The target was coenzyme PQQ synthesis protein D (PqqD) from Bacteroidota, or possibly a single domain of it. Its site consisted of several strands, their flanking loops and a neighboring helical surface.

Target sequence: MKIREEFKVREMAGEHVIVMPGRGGAADMTRIVSLNPSSMYLWEKLRGREFTAADAALLLTERYEVDADTARKDAGRWIASLAECGIVEE

The binder was a nanobody of 121 residues, with this starting sequence: EVQLVESGGGLVKPGGSLRLSCAASGFTFSDYVLAWFRQAPGKEREFVSAILRGGGILYVDSVKGRFTISRDNAKNSLYLQMNSLRAEDTAVYYCAAQRIGIGFGPPKEYWGQGTLVTVSS

Predicted starting complex, target first:
């Protein structure tokens, strides 16, 4: 899977958000999506490349003191959130 | 019960001003991104302005310098001061409160019913 290139993160007053782009297919134009620090870390490491849930889980274990099972669950939730917002392809 | 109720819409001549209000009940604004969206006849709903949880403010380019978003947490209210109104600002304006985050729990969003702004000679 890959993060769609039309999505860009804006930083405003220490917060990171995506304003959903115009006319991007079926995506809802009426959402402002927040990224927490761990989501922003994964975004920075994975944007512009193909990745798997395993890639995201490994990145979490490299940055945080978290076991592999927890990292796998958290990566799955992260990917599910991106998919729900229409931010990933494939 | 959660509700957002917009008010302050109406008919105004080009160059005029209106102040929109949005009152929330059943929740407090502090955990939400607060936003105004608008929908002109025959068009998709579009972003107008937002206040982020930390106080950061966003505007669509077409309203910068003319519109001012603000909030009053004590009154649980969101405002949009609209100055130098133009015919292209004619739309139904919607208040929204959104907690949509990557890595957060299920998304939550609340919408008002909308208030009509007509800018016409």

All structures and all changes in binding were computationally predicted, not measured. Residues are numbered sequentially along each chain, without an antibody numbering scheme.

In the starting model, CDR3 lay along a target strand, with binder Ile100 and Ile102 pairing their backbones with that of target Ser34. CDR2 met target Met12, Glu15 and Val17, while framework side chains gathered around target Thr30. Each design was built from, and compared with, the best one so far, called the parent sequence.

The first design carried Glu109Asp in CDR3 and ranked worse than the starting sequence. Glu109 had formed a salt bridge with target Arg31, and the variant could not be placed reliably on the target. Aspartate keeps the charge but is one methylene shorter, so it may have lacked the reach for that pairing.

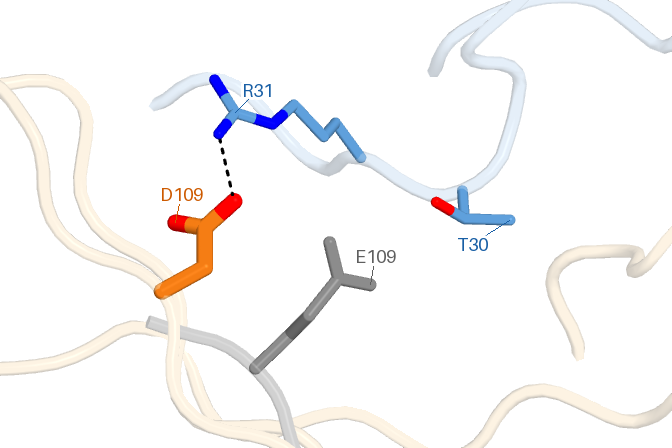
Binder mutation Glu109Asp, with the old side chain in gray, the new one in orange, and target Thr30 and Arg31 in blue. Throughout, dashed lines are the polar contacts of just the one model drawn; the text counts only contacts that most of the models share.

The predicted effect of Ile102His, also in CDR3, was negative. Ile102 had nestled against target Val33, Leu35, Ser39, Trp78 and Leu82, while its backbone hydrogen-bonded to target Ser34 and Ser39. No dependable model of the new complex emerged, but a polar imidazole ring was probably a poor match for this largely hydrophobic patch between strand and helices.

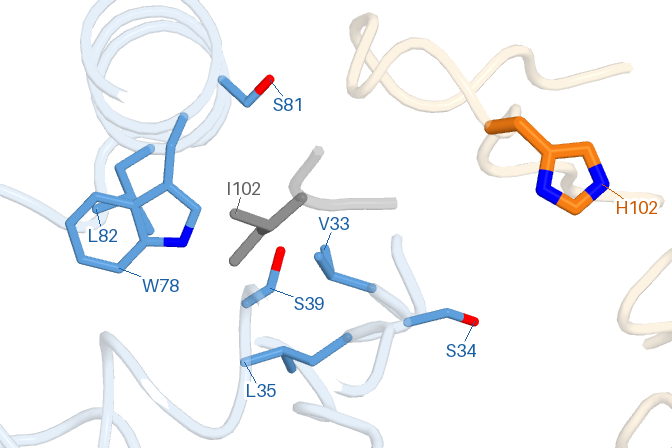
Ile102His laid onto the parent's pose, with target Val33, Leu35, Trp78 and Leu82.

In CDR2, Arg53Asn was disfavored by the calculation. Arg53 had hydrogen-bonded to target Glu15 through its backbone, which asparagine could also do, so that contact did not explain the result. The variant's position was uncertain, though losing a positive charge near the acidic Glu15 may have mattered.

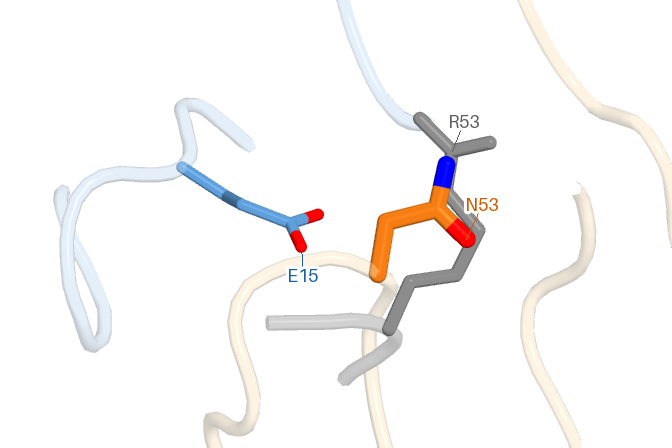
Arg53Asn shown with target Glu15.

Gly56Phe, further along CDR2, ranked worse, and the starting sequence remained the parent. Gly56 had only grazed target Met12 and Ala13, and the phenylalanine design had no well-defined binding mode. The ring may have lacked room, or the loop may have needed the backbone freedom of glycine.

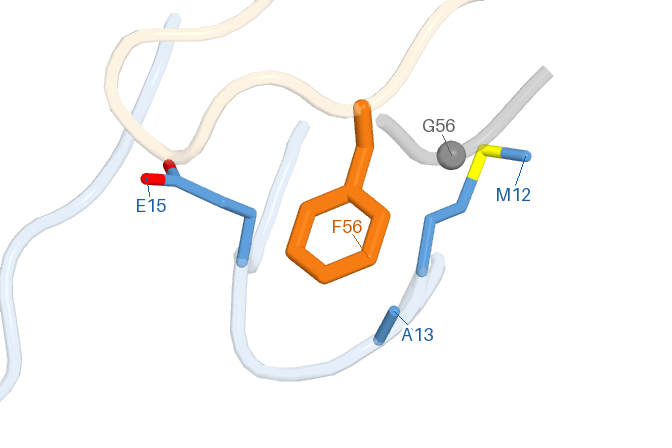
Gly56Phe with target Met12, Ala13 and Glu15.

The next design combined Gly54Arg in CDR2 with Phe104Gln in CDR3, and it ranked better. Arg54 kept the backbone hydrogen bond that glycine had made to target Glu15 and added a bond to the backbone of target Gly14, a role that suits a long side chain rich in donors. Phe104 had rested against target Ser34 and Asn36, whereas Gln104 retained only Asn36, a polar partner compatible with its amide.

Nearby, binder Gly103 gained a backbone hydrogen bond to target Ser81, and binder Ile102 lost its packing against target Ser39. Neither mutation was tested alone, so the credit could not be divided. Both were carried into the new parent sequence.

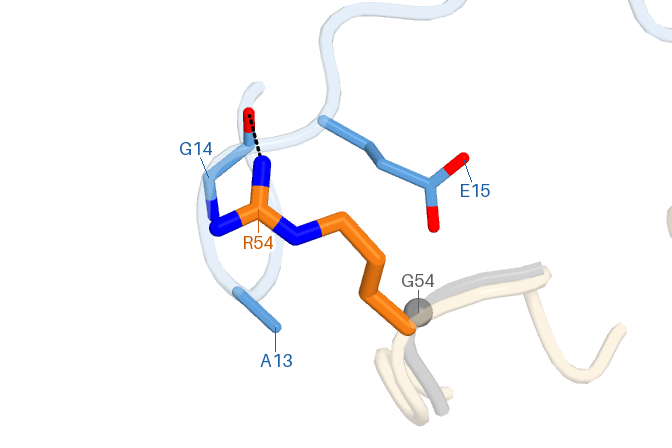
Gly54Arg with target Ala13, Gly14 and Glu15.

Together, Gly55Pro in CDR2 and Gly103Phe in CDR3 had a strongly negative predicted effect. Gly55 had made no lasting contact with the target, while the backbone of Gly103 had bonded to target Ser81. The calculation did not settle on a complex for this design. Proline could have restricted CDR2, and phenylalanine could have crowded the target's helices, but the two effects were not separable.

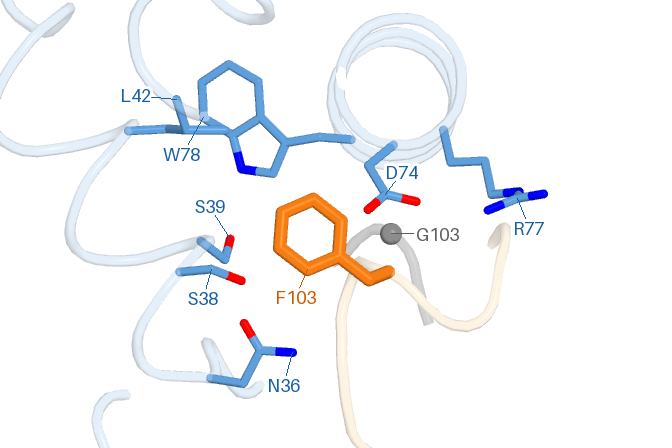
Gly103Phe with target residues including Asn36, Ser39, Arg77 and Trp78.

Ile102Val in CDR3 ranked about level with the parent sequence. Valine preserved the backbone pairing with target Ser34 and still touched target Trp78, Ser81 and Leu82, but it gave up the contact with target Val33 and the hydrogen bond to target Ser39. Elsewhere, binder Leu58 picked up target Arg10. The patch appeared to tolerate a smaller aliphatic side chain, and the parent sequence kept Ile102.

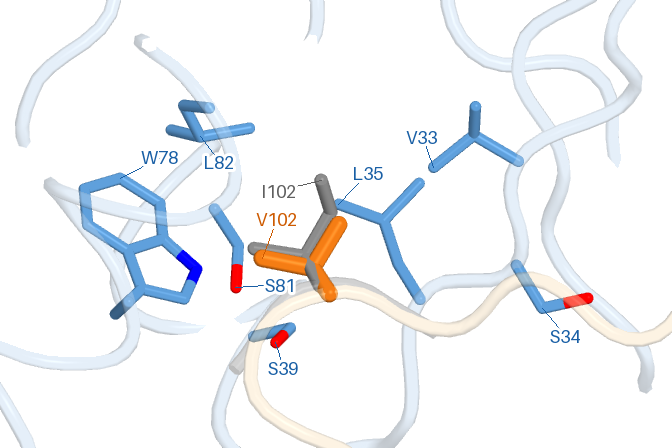
Ile102Val with target Val33, Ser34, Trp78, Ser81 and Leu82.

A design with Leu58Gly in CDR2 and Glu109Thr in CDR3 ranked far worse. Leu58 had leaned on target Met12, and Glu109 had paired with target Arg31. The new contacts could not be read with confidence, but glycine offers no side chain to a methionine and threonine cannot form a salt bridge. Either loss, or both, could have accounted for the drop.

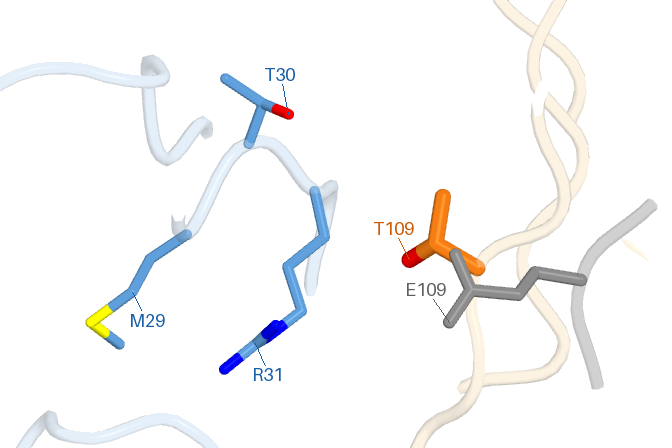
Glu109Thr with target Met29, Thr30 and Arg31.

The calculation strongly disfavored Gly103Leu, made on its own in CDR3. In the parent sequence, Gly103 had come close enough to the helix for its backbone to bond to target Ser81; with leucine, no trustworthy arrangement was found. This suggested that the position had little room for a side chain or needed a conformation peculiar to glycine, which would also fit the earlier design containing Phe103.

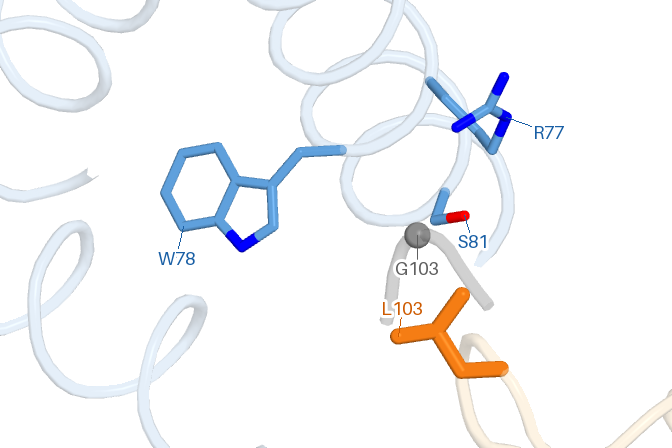
Gly103Leu superimposed on the parent's pose, with target Arg77, Trp78 and Ser81.

For Leu34Met in CDR1, the predicted effect was positive. Neither leucine nor methionine made a persistent contact with the target, and the differences lay elsewhere. Framework Phe47 moved from target Val19 and Ile32 to target Thr30, and binder Ile100 gained a further backbone hydrogen bond to target Ser34. The flexible methionine may have adjusted the nanobody's own packing, although the contacts gave no direct explanation. Met34 joined the parent sequence.

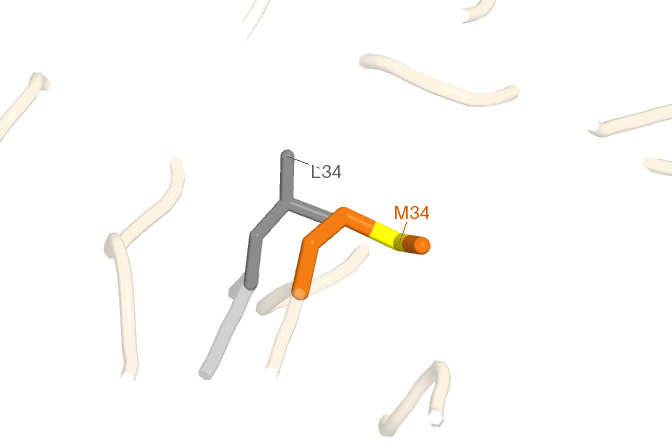
Leu34Met in the binder, with no target residue near enough to be drawn.

Pairing Gly56Ala in CDR2 with Gly103Arg in CDR3 gave a design that ranked far worse. Gly56 had brushed target Met12 and Ala13, and Gly103 had bonded to target Ser81, but the variant's placement was too uncertain to interpret. Phenylalanine, leucine and arginine at binder position 103 had now all appeared in strongly disfavored designs, pointing to size or backbone shape more than polarity. A contribution from Ala56 could not be excluded.

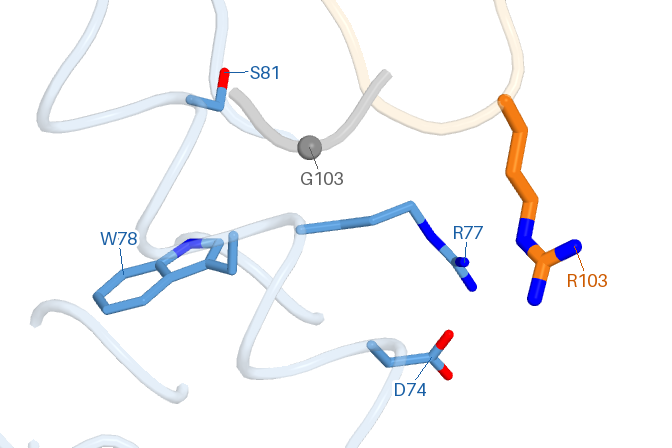
Gly103Arg laid onto the parent's pose, with target Asp74, Arg77, Trp78 and Ser81.

Val33Asn in CDR1 and Arg53Tyr in CDR2 were, as a pair, heavily disfavored by the calculation. Binder Val33 had sat against target Ile32, whereas asparagine only skimmed target Ile32 and Ser34. In this parent sequence, Arg53 had made both a salt bridge and a backbone hydrogen bond with target Glu15, as well as a hydrogen bond to target Ser34. Tyrosine kept just a faint contact with Glu15.

The losses spread further: binder Phe37 left target Met29, binder Phe47 left target Thr30, and binder Arg54 no longer bonded to target Gly14. Removing a hydrophobic contact and a charge pair at once probably loosened the whole fit, though each mutation's share was unknown.

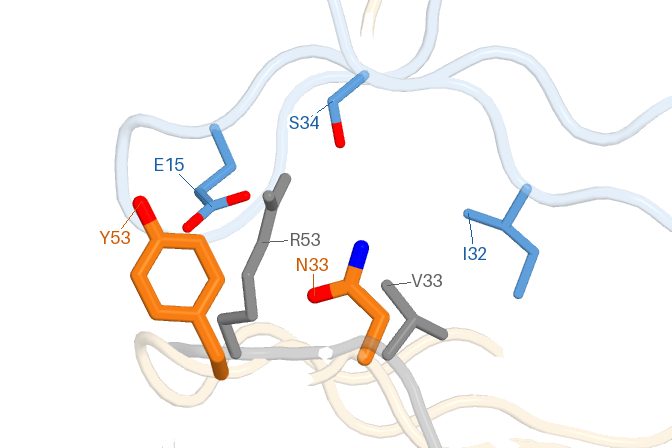
Binder mutations Arg53Tyr and Val33Asn with target Glu15, Ile32 and Ser34.

The predicted effect of Leu58His in CDR2 plus Gln98Ser in CDR3 was large and negative. Leu58 had contacted target Met12, while Gln98 had hydrogen-bonded to the backbone of target Thr30 and Ile32 and lain against target Arg31. This design yielded no reliable complex. Serine was probably too short to replace the bridging amide, and histidine may have suited the methionine less well than leucine did.

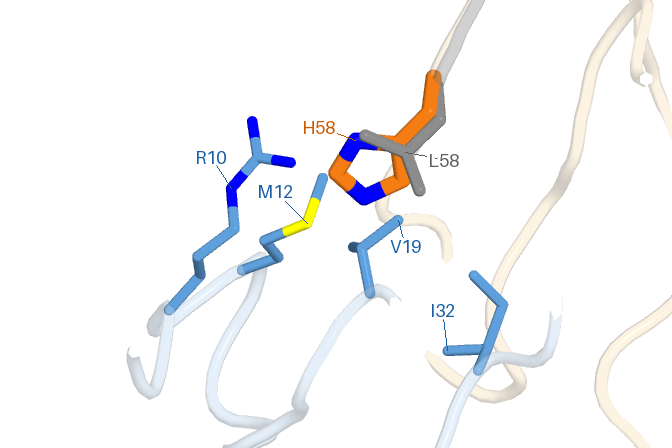
Leu58His overlaid on the parent's pose, with target Arg10, Met12, Val19 and Ile32.

With Gln98His and Ile100Thr, both in CDR3, the design ranked far worse. His98 lost the glutamine's hydrogen bonds to the backbone of target Thr30 and Ile32 and scarcely reached target Arg31. Thr100 kept the backbone bonds to target Ser34 and the contact with target Val33, but unlike isoleucine it did not lie against Arg31. Binder Phe37 also lost target Met29. Since the main-chain pairing survived, the penalty seemed to come from the side chains along this strand, without either being singled out.

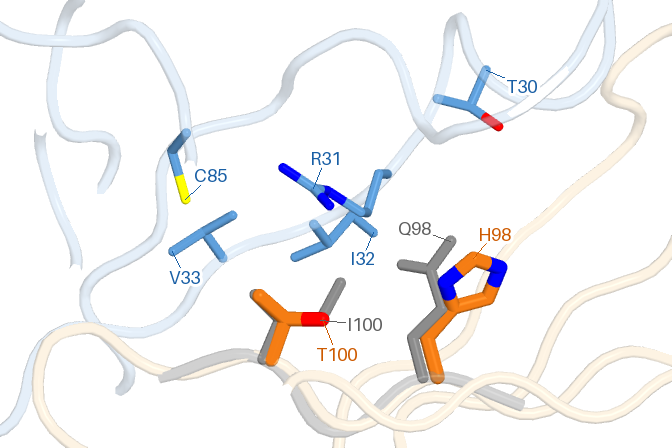
Ile100Thr and Gln98His with target Thr30, Arg31, Ile32, Val33 and Cys85.

Ile102Leu in CDR3 was essentially neutral in the calculation and was not carried forward. Leucine held the backbone bonds to target Ser34 and Ser39 and the contacts with target Val33, Ser81 and Leu82, while exchanging target Trp78 for Leu35. Taken with the valine and histidine designs, this suggested that aliphatic character mattered more here than exact branching.

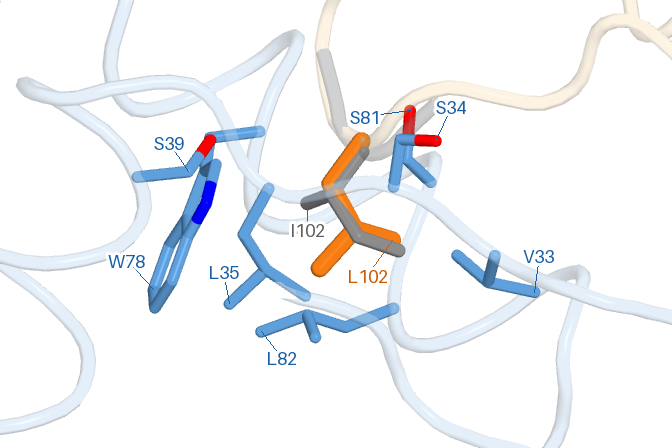
Ile102Leu with target Val33, Leu35, Trp78, Ser81 and Leu82.

Gly101Asp in CDR3 was favored by the calculation. Gly101 had lightly touched target Ser34 and Ser81, and aspartate made only a glancing contact with Ser34. Binder Pro107 came to rest against target Glu84, while binder Ile100 lost its additional bond to target Ser34 and binder Ile102 lost its bond to target Ser39. These exchanges did not clearly explain the gain, although replacing a flexible glycine may have steadied the loop. The mutation was kept.

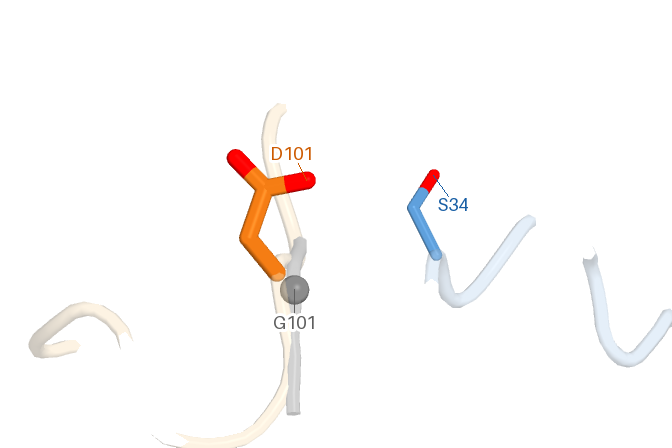
Gly101Asp with target Ser34.

That design was the best overall, carrying Leu34Met, Gly54Arg, Gly101Asp and Phe104Gln. It ranked far better than the starting sequence, and its interface was predicted with confidence.

Final sequence: EVQLVESGGGLVKPGGSLRLSCAASGFTFSDYVMAWFRQAPGKEREFVSAILRRGGILYVDSVKGRFTISRDNAKNSLYLQMNSLRAEDTAVYYCAAQRIDIGQGPPKEYWGQGTLVTVSS

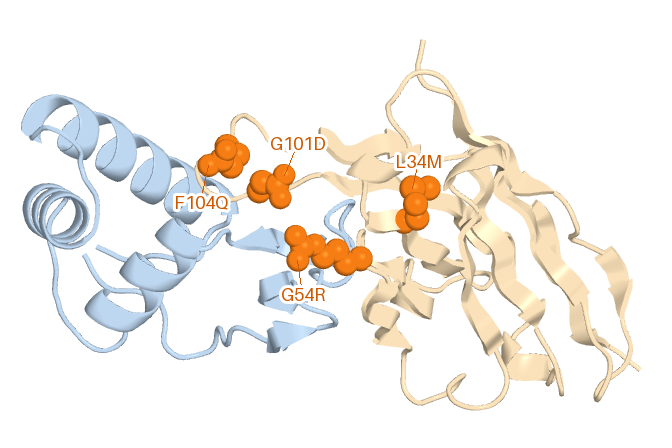
The whole final complex, with the target in pale blue, the binder in pale orange and the side chains that differ from the start as orange spheres.

Overall, the predictions favored a binder whose CDR3 paired its backbone with target Ser34 and supported that pairing with well-matched side chains. These were glutamine at 98 to bond to the target backbone, hydrophobic isoleucine at 100, and glutamate at 109 to reach target Arg31. Isoleucine, leucine or valine served at 102, beside target Leu82. In CDR2, the preferred design had arginines at 53 and 54 near target Glu15 and Gly14, and leucines at 52 and 58 against target Met12. Binder Val33 covered target Ile32, and framework aromatics met target Met29 and Thr30. Binder Met34 and Asp101 were favored despite little direct contact, while Gln104 was supported only jointly with Arg54.

The predictions argued against a bulky replacement for binder Gly103, phenylalanine at 56, histidine at 102, asparagine at 53 and a shorter acid at 109. From paired mutations only, they also argued against making binder positions 33, 58 and 100 smaller or more polar, replacing Gln98, or placing proline at 55.